Walking a minibinder across a small RNA-binding protein, one substitution at a time

The target is an RNA-binding protein from Enterobacteriaceae, and the chain shown may be only one domain of it. The binder is a minibinder of 93 residues, built from four helices followed by a loop and a strand. Everything below, structures and outcomes alike, was computed; nothing was measured, and whether any of these designs really binds is unknown.

Target sequence: MCQLRVRVLLADNREELLDEVTHIACDADKVTISRLFEADRELFGFEIKEIDCMHSRVLVTPRAAG

Starting binder sequence: SEEEEAAASIAKLTEEEMDKIMERYKKAVDIAKEASKEEGLENSVKVLEEIDKMIDEFKGADEKEKRKIMKDMKLFMRKNRRHANFFHIEINQ

The two are predicted to dock like this:
Amino acid sequence: MCQLRVRVLLADNREELLDEVTHIACDADKVTISRLFEADRELFGFEIKEIDCMHSRVLVTPRAAG
Amino acid sequence: SEEEEAAASIAKLTEEEMDKIMERYKKAVDIAKEASKEEGLENSVKVLEEIDKMIDEFKGADEKEKRKIMKDMKLFMRKNRRHANFFHIEINQ
Repeated sequence: MCQLRVRVLLADNREELLDEVTHIACDADKVTISRLFEADRELFGFEIKEIDCMHSRVLVTPRAAG
Repeated sequence: SEEEEAAASIAKLTEEEMDKIMERYKKAVDIAKEASKEEGLENSVKVLEEIDKMIDEFKGADEKEKRKIMKDMKLFMRKNRRHANFFHIEINQ
């Protein structure tokens, strides 16, 4: 499938669901999420926490200190 | 409508952003097409070849035509999402 769903865990257990994700770039200080024909979304201070290949889902959370 | 949504989405992109996106998709499509050929996934190969053709047409187009092609491509990929298989996760450092 050309599309993933990304769950972004925000403050107070709120989640944002990003559909139609085609590319995720993980750098030291940010995660960049690219949706189908959309401008990139940069999430500073976040990391990929979990990749669920069976359900084509990725969990992105704030980076833990240390 | 779905067509109007796609056009609105593409309208938000600069020409530079459109070019960068299509360059990224060209690389991904080439990889996915070769993998689909190896696996004998004939329908996926056909869909990816059509996407590749649209990317080639985009490269020779002016800005107005680029937006039309990108809109059509977005709709085509949504219709054929089971076969348009080029997701990528990149980990740096």

The target's site has three parts. The first is a strand running from Thr22 to Asp27, whose backbone can pair with a strand from a partner. The second is a loop containing Leu36, Phe37, Glu38, Ala39 and Asp40, where Phe37 offers a large aromatic surface and Asp40 a negative charge. The third is the area around Cys2, Leu4 and Glu20.

The starting binder met all three. Its Ile10, Ile21, Tyr25, Met70, Met73, Lys74 and Met77 gathered around the target's Phe37. Its Arg24 formed a salt bridge with Asp40, and Arg78 and Arg81 did the same with Glu20. Its final strand, from His88 to Asn92, paired with the target's strand backbone, while Phe87 in the loop just before it packed against Leu4 and Thr22. In each trial, substitutions were made on the current lead, meaning the best design so far, and the result was compared with it.

Trial 1 was F86M, in the binder's loop before the final strand. Predicted affinity was about level with the starting design, which remained the current lead. Phe86 had only grazed the target's Thr22, and Met86 had no lasting contact. With so little at stake in the contacts, a small effect is unsurprising.

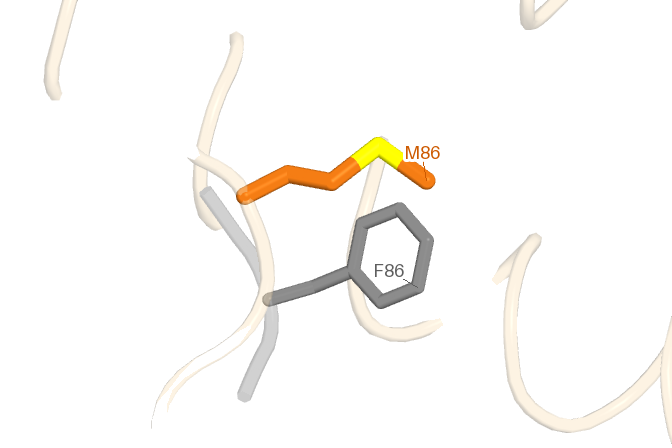
Close-up of F86M in trial 1, with the old side chain in gray and the new one in orange; no target residue is close enough to be drawn in blue. Dashes in these pictures mark polar contacts in a single prediction; the text follows the consensus of the predictions, so the two can differ.

Trial 2 was M73F, in helix 4. It was a far poorer predicted binder, so the starting design stayed in the lead. Met73 had packed against the target's Phe37; with Phe73 the model no longer placed the binder reliably. A likely reason is shape: phenylalanine is bulkier and less flexible than methionine, and may not fit in the same space.

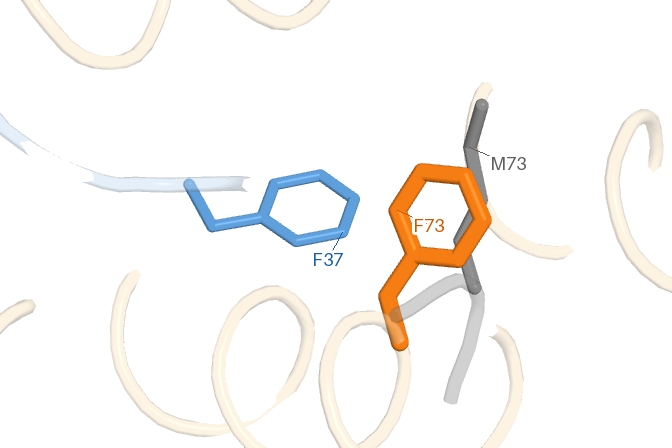
Close-up of M73F, with the target's Phe37.

Trial 3 was Y25H, in helix 2. The modelled interface deteriorated, and the lead did not change. Tyr25 had lain against Leu36 and Phe37, and its side chain had hydrogen-bonded to the backbone of Phe37. No dependable placement was predicted with His25. Histidine's smaller, more polar ring probably suits this greasy surface less well.

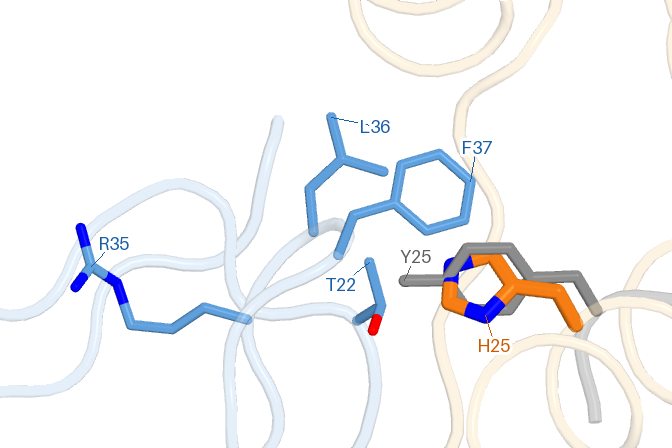
Close-up of Y25H, with the target's Thr22, Arg35, Leu36 and Phe37.

Trial 4 was E90K, in the binder's strand. Computed binding was roughly unchanged, and the starting design was kept. The Glu90 side chain had hydrogen-bonded to the target's His23, while its backbone paired with Ile24 and Cys26. Lys90 instead packed against His23, and those hydrogen bonds were no longer seen. The new packing may have offset part of the loss, though the contacts alone do not show why the two came out even.

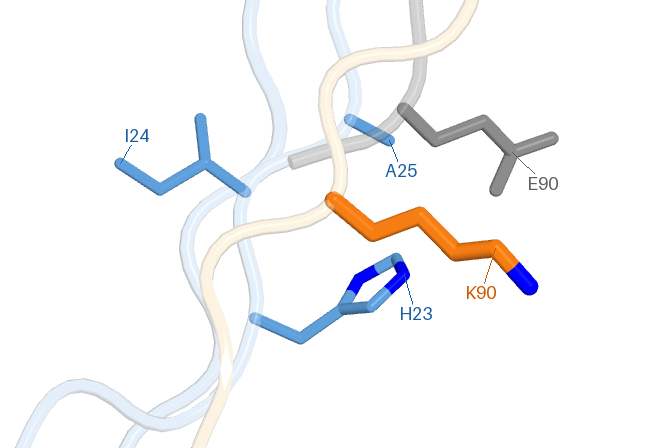
Close-up of E90K, with the target's His23, Ile24 and Ala25.

Trial 5 was M70Y/M77E/A84V, two substitutions in helix 4 and one in the following loop. By the score it was far inferior, and it was not carried forward. Met70 had packed against Phe37, Met77 against Leu36 and Phe37, and Ala84 had lightly touched Met1. The triple variant had no reliable placement. A charged glutamate is a poor match for Leu36 and Phe37, which may have contributed, but the three changes came together and the blame cannot be divided.

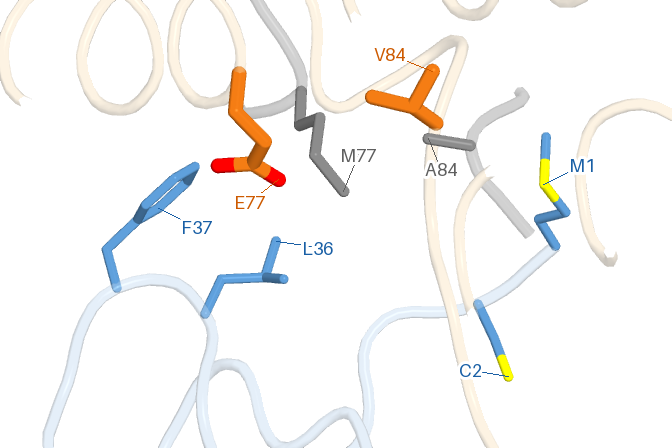
Close-up of M77E and A84V, with the target's Met1, Cys2, Leu36 and Phe37.

Trial 6 was K20R, in helix 2. Predicted affinity hardly moved, and the lead stayed as it was. Lys20 had been only marginally in touch with the target's Asp40, and Arg20 made no lasting contact. Both side chains are positively charged, so the substitution altered little at the edge of the site.

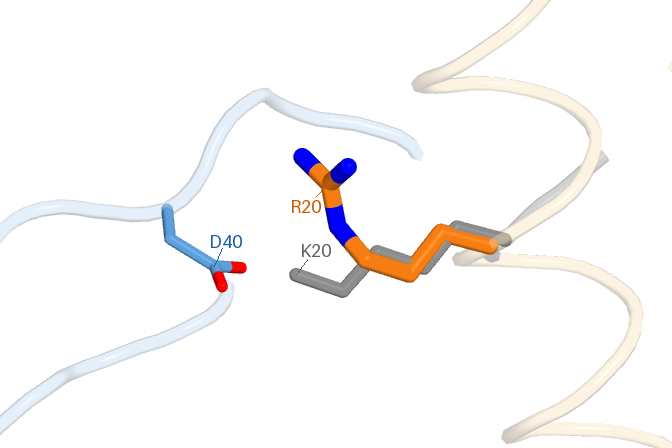
Close-up of K20R, with the target's Asp40.

Trial 7 was K74N, in helix 4. It was a far better predicted binder and became the current lead. Lys74 had packed against Leu36 and Phe37; Asn74 kept only Phe37. Elsewhere, the backbones of Ala84 and Phe86 gained hydrogen bonds to the target's Gln3, and Phe86 now packed against Thr22, although Ile21 lost Phe37 and Arg78 lost its salt bridge with Glu20. One inference is that the shorter, uncharged asparagine let the binder settle closer around Gln3 and Thr22.

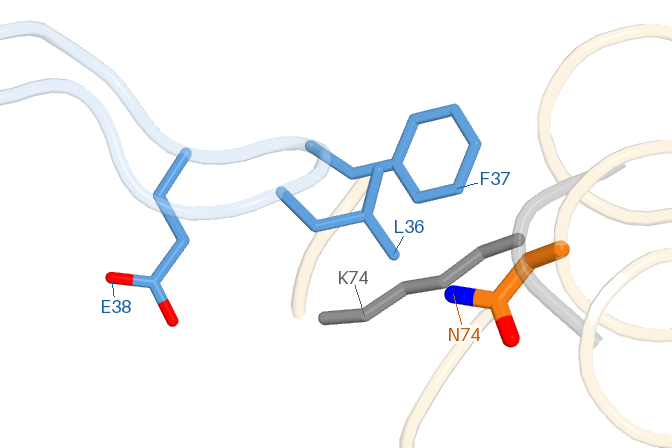
Close-up of K74N, with the target's Leu36, Phe37 and Glu38.

Trial 8 was K71V, also in helix 4. The score put it about even with the current lead, which was retained. Neither Lys71 nor Val71 made a lasting contact with the target. Nearby, Asn85 began to pack against Cys2 while the backbone of Phe86 lost its hydrogen bond to Gln3. A position facing away from the target would be expected to matter little.

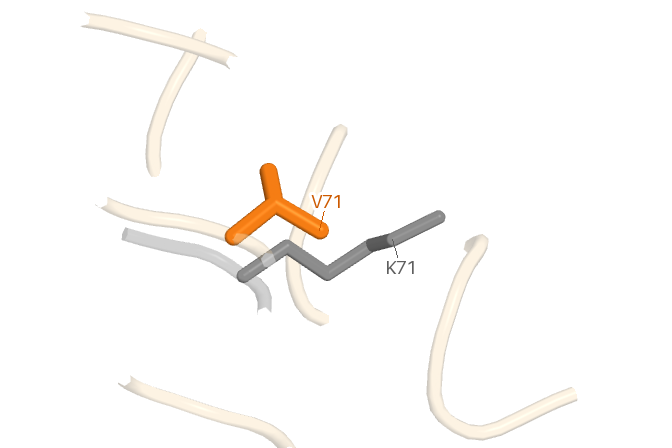
Close-up of K71V, with no target residue close enough to be drawn.

Trial 9 was H88Q, at the start of the binder's strand. Computed binding went down steeply, and the substitution was dropped. The backbone of His88 had paired with Thr22 and Ile24, and its ring had packed against His23. With Gln88 the binder had no trustworthy placement, so there were no new contacts to compare, and the old ones do not settle the cause.

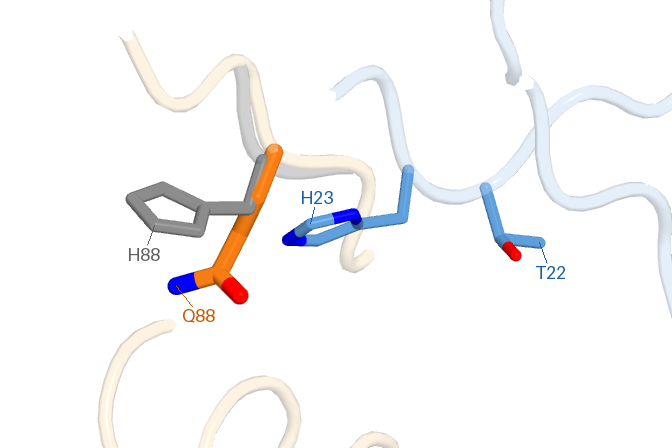
Close-up of H88Q in trial 9, with the target's Thr22 and His23.

Trial 10 was E90Q, in the same strand. It was a much poorer predicted binder, and the lead from trial 7 stood. In that lead, Glu90 hydrogen-bonded to His23, paired through its backbone with Ile24 and Cys26, and packed against Ala25. Glutamine is almost the same size but has no charge, and with it the placement became unreliable. Loss of the charge may matter, but E90K had removed it too without a clear penalty in the starting design.

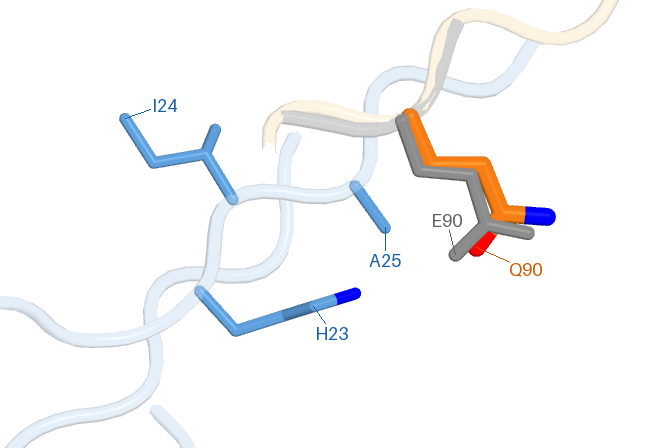
Close-up of E90Q, with the target's His23, Ile24 and Ala25.

Trial 11 was E90D, which kept the negative charge but shortened the side chain. The modelled interface was again far worse, and the lead held. Yet Asp90 preserved every contact of Glu90: the hydrogen bond to His23, the backbone pairing and the packing against Ala25. Elsewhere, Arg78 gained packing against Met1 and Phe86 lost Thr22. These modest shifts do not account for so large a drop.

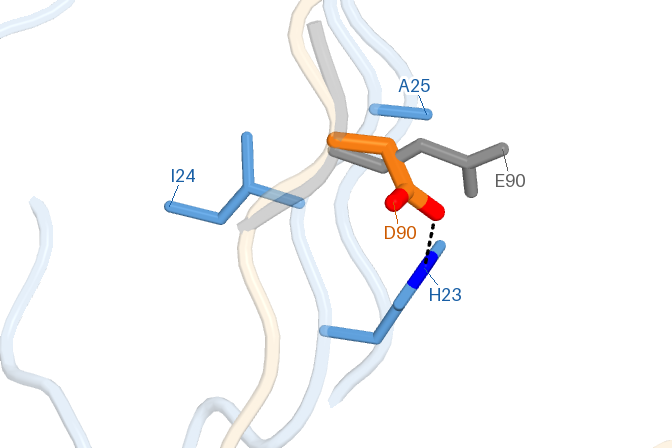
Close-up of E90D, with the target's His23, Ile24 and Ala25.

Trial 12 was F87Y, in the loop before the strand. Predicted affinity was higher, and this design became the current lead. Tyr87 still packed against Leu4 and Thr22, as Phe87 had. The Asn85 side chain gained a hydrogen bond to the backbone of Cys2, while Glu2 came near the target's Glu20, a pairing of like charges. Tyrosine keeps the aromatic ring and adds a polar hydroxyl, which may suit a spot where greasy and polar target residues mix.

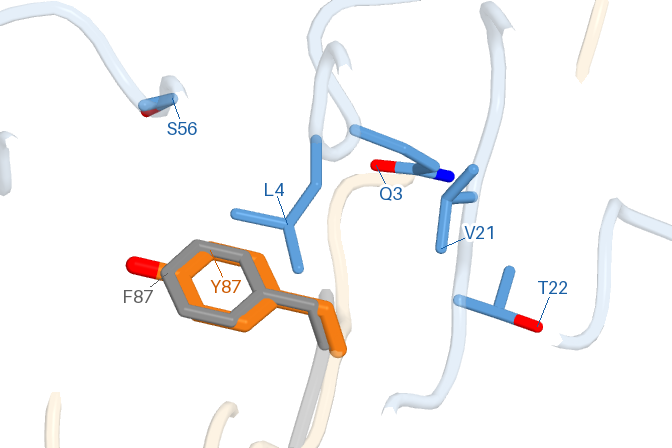
Close-up of F87Y, with the target's Gln3, Leu4, Val21, Thr22 and Ser56.

Trial 13 was E90H, back in the binder's strand. By the score it was greatly inferior, and the lead was unchanged. Glu90 had the same contacts as before, with His23, Ile24, Ala25 and Cys26; with His90, no reliable placement was found. Histidine replaces a flexible acidic chain with a ring, a poor substitute here by prediction, though the exact cause is not visible.

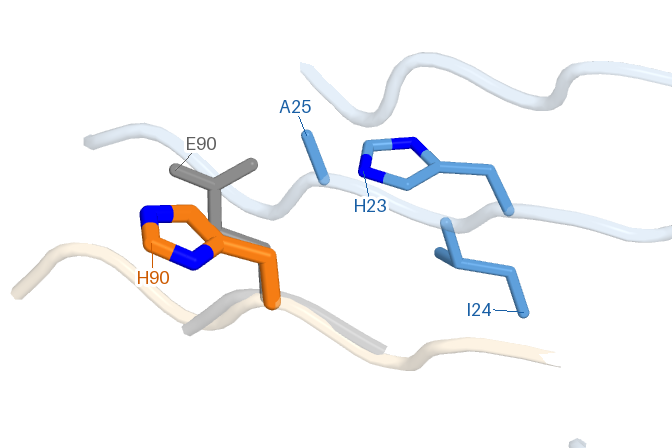
Close-up of E90H in trial 13, with the target's His23, Ile24 and Ala25.

Trial 14 was A28G/N85V/E90H, joining changes in helix 2, the loop and the strand. It was a far poorer predicted binder and was set aside. Position 28 made no lasting contact either way. Val85 still packed against Cys2 but lost the side-chain hydrogen bond to its backbone. His90 kept the backbone pairing but lost His23 and Ala25. Tyr87 gained packing against Gln3 and a hydrogen bond to Ser56, without rescuing the design. E90H alone had caused a similarly large fall in this lead, so it may explain most of the result; the other two effects remain unresolved.

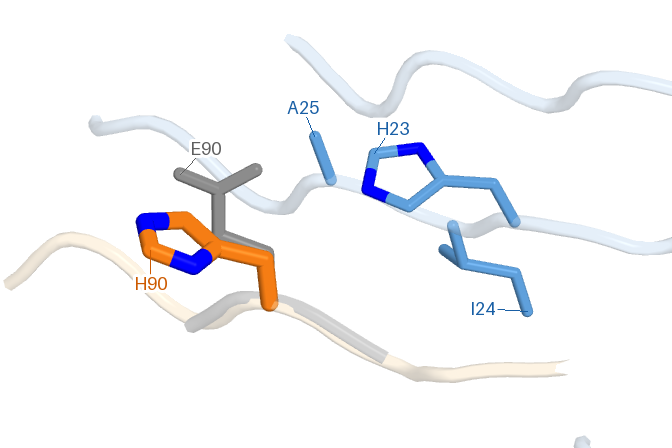
Close-up of E90H in trial 14, with the target's His23, Ile24 and Ala25.

Trial 15 was I10T, in helix 1. Computed binding fell heavily, and the lead stayed put. Ile10 had packed against Phe37, whereas Thr10 made no lasting contact, and Leu13 lost its packing against Ala39. Threonine is smaller and more polar than isoleucine, so it probably covers the aromatic surface less well.

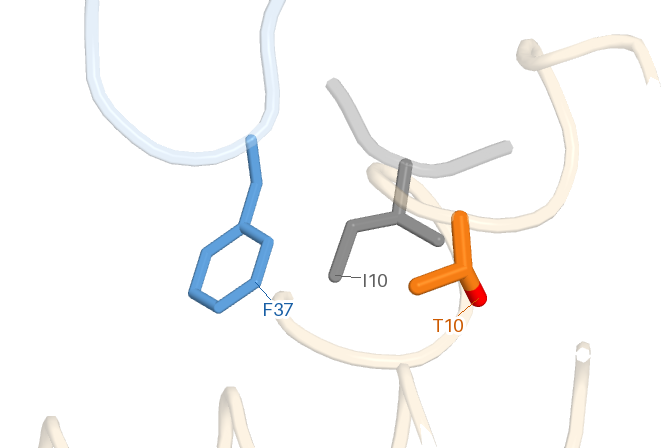
Close-up of I10T, with the target's Phe37.

Trial 16 was M70S/N85V/H88Q, spanning helix 4, the loop and the start of the strand. The modelled interface improved, and the triple variant became the current lead. Ser70 only skimmed Phe37, but Ile21 and Met22 now packed against it. Val85 kept Cys2 in contact without the hydrogen bond. Gln88 retained the backbone pairing with Thr22 and Ile24 but not the packing against His23. Arg81 regained a salt bridge with Glu20, and Glu2 was no longer close to that residue. H88Q alone had failed badly in an earlier lead, so its effect seems to depend on its surroundings; none of the three can be credited separately.

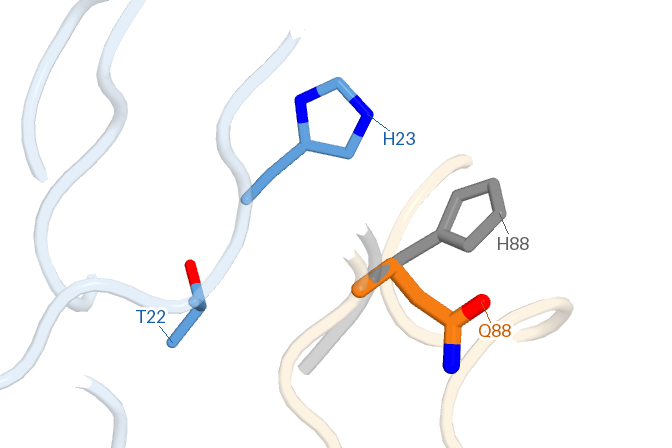
Close-up of H88Q in trial 16, with the target's Thr22 and His23.

Trial 17 was F86M, the substitution of trial 1 made in a different setting. This time it was a poorer predicted binder, and the lead remained. Phe86 now packed against Thr22, and Met86 lost that contact while keeping the backbone hydrogen bond to Gln3. Tyr25 also lost Leu36, and Met77 lost Phe37. The aromatic ring probably counts for more once it is actually engaged.

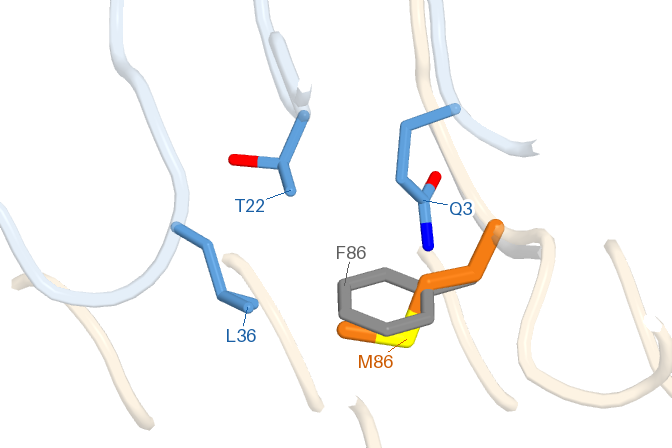
Close-up of F86M in trial 17, with the target's Gln3, Thr22 and Leu36.

Trial 18 was E90H, tested in the newest lead. Predicted affinity was far lower, and the lead was kept. His90 preserved the backbone pairing and the packing against Ala25 but lost the hydrogen bond to His23. Arg78 gained a salt bridge with Glu20, while Phe86 lost Thr22. The missing hydrogen bond may contribute, but E90D had kept it and still fallen, so it cannot be the whole story.

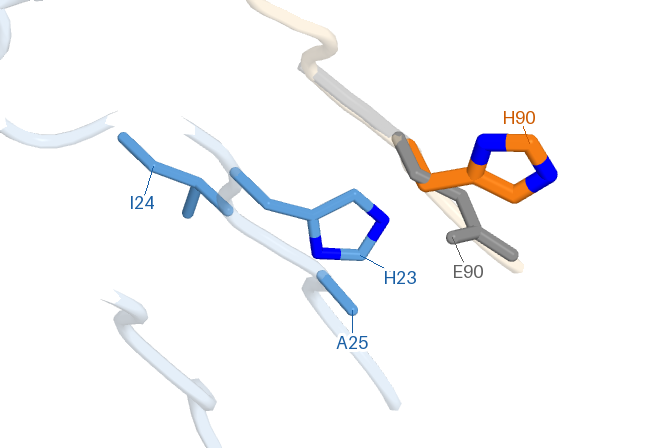
Close-up of E90H in trial 18, with the target's His23, Ile24 and Ala25.

Trial 19 was K46E, in helix 3. It scored much the same as the current lead, which was left unchanged. Neither side chain made a lasting contact with the target, so even a reversal of charge had little to act on.

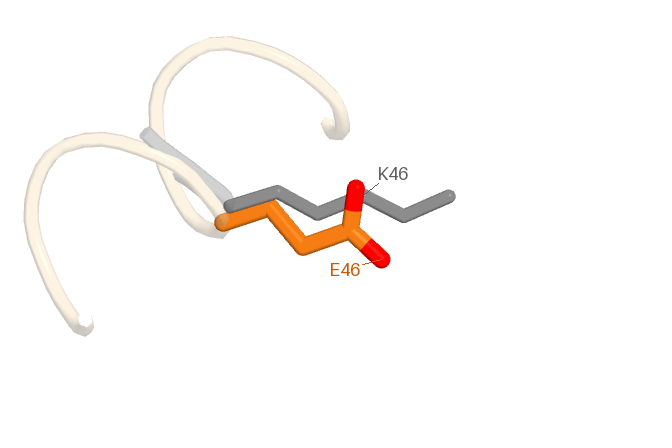
Close-up of K46E, with no target residue close enough to be drawn.

The overall best was therefore the design from trial 16, a far better predicted binder than the start. It carried M70S, K74N, N85V, F87Y and H88Q.

Final binder sequence: SEEEEAAASIAKLTEEEMDKIMERYKKAVDIAKEASKEEGLENSVKVLEEIDKMIDEFKGADEKEKRKISKDMNLFMRKNRRHAVFYQIEINQ

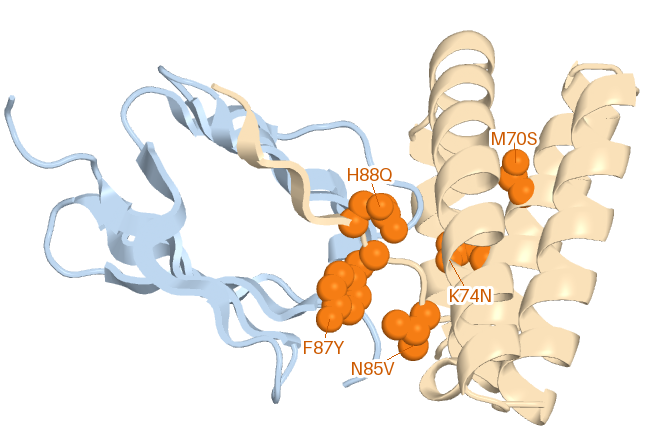
The whole final complex, with the target in pale blue, the binder in pale orange, and the side chains that differ from the start as orange spheres.

What this target wants, as far as the predictions go, is first a snug, mostly greasy cover over Phe37. They favor isoleucine at position 10, tyrosine at 25 and methionine at 73; a smaller polar residue, a histidine and a bulkier ring, respectively, each lost ground there. Position 74 favors a short, neutral asparagine over lysine. Serine at 70 was acceptable in a winning combination, so not every position near Phe37 needs a large side chain.

Next comes the loop before the strand. Position 87 favors tyrosine, which in the final model packed against Gln3, Leu4, Thr22 and Ser56 and hydrogen-bonded to Ser56. Position 86 favors phenylalanine once it reaches Thr22. Valine at 85 can pack against Cys2, though its own contribution was never isolated.

Finally, the binder's strand should keep its backbone pairing with Thr22, Ile24 and Cys26, but pairing alone is not enough. Glutamate is the safest choice at 90: aspartate, glutamine and histidine all fell far behind, and lysine held level only in the starting design. Glutamine at 88 depends on context. Arg24, facing Asp40, and Arg81, facing Glu20, offer sensible charge matches, though neither was tested by substitution. Changes at 20, 46 and 71, where contact was slight or absent, are predicted to gain little.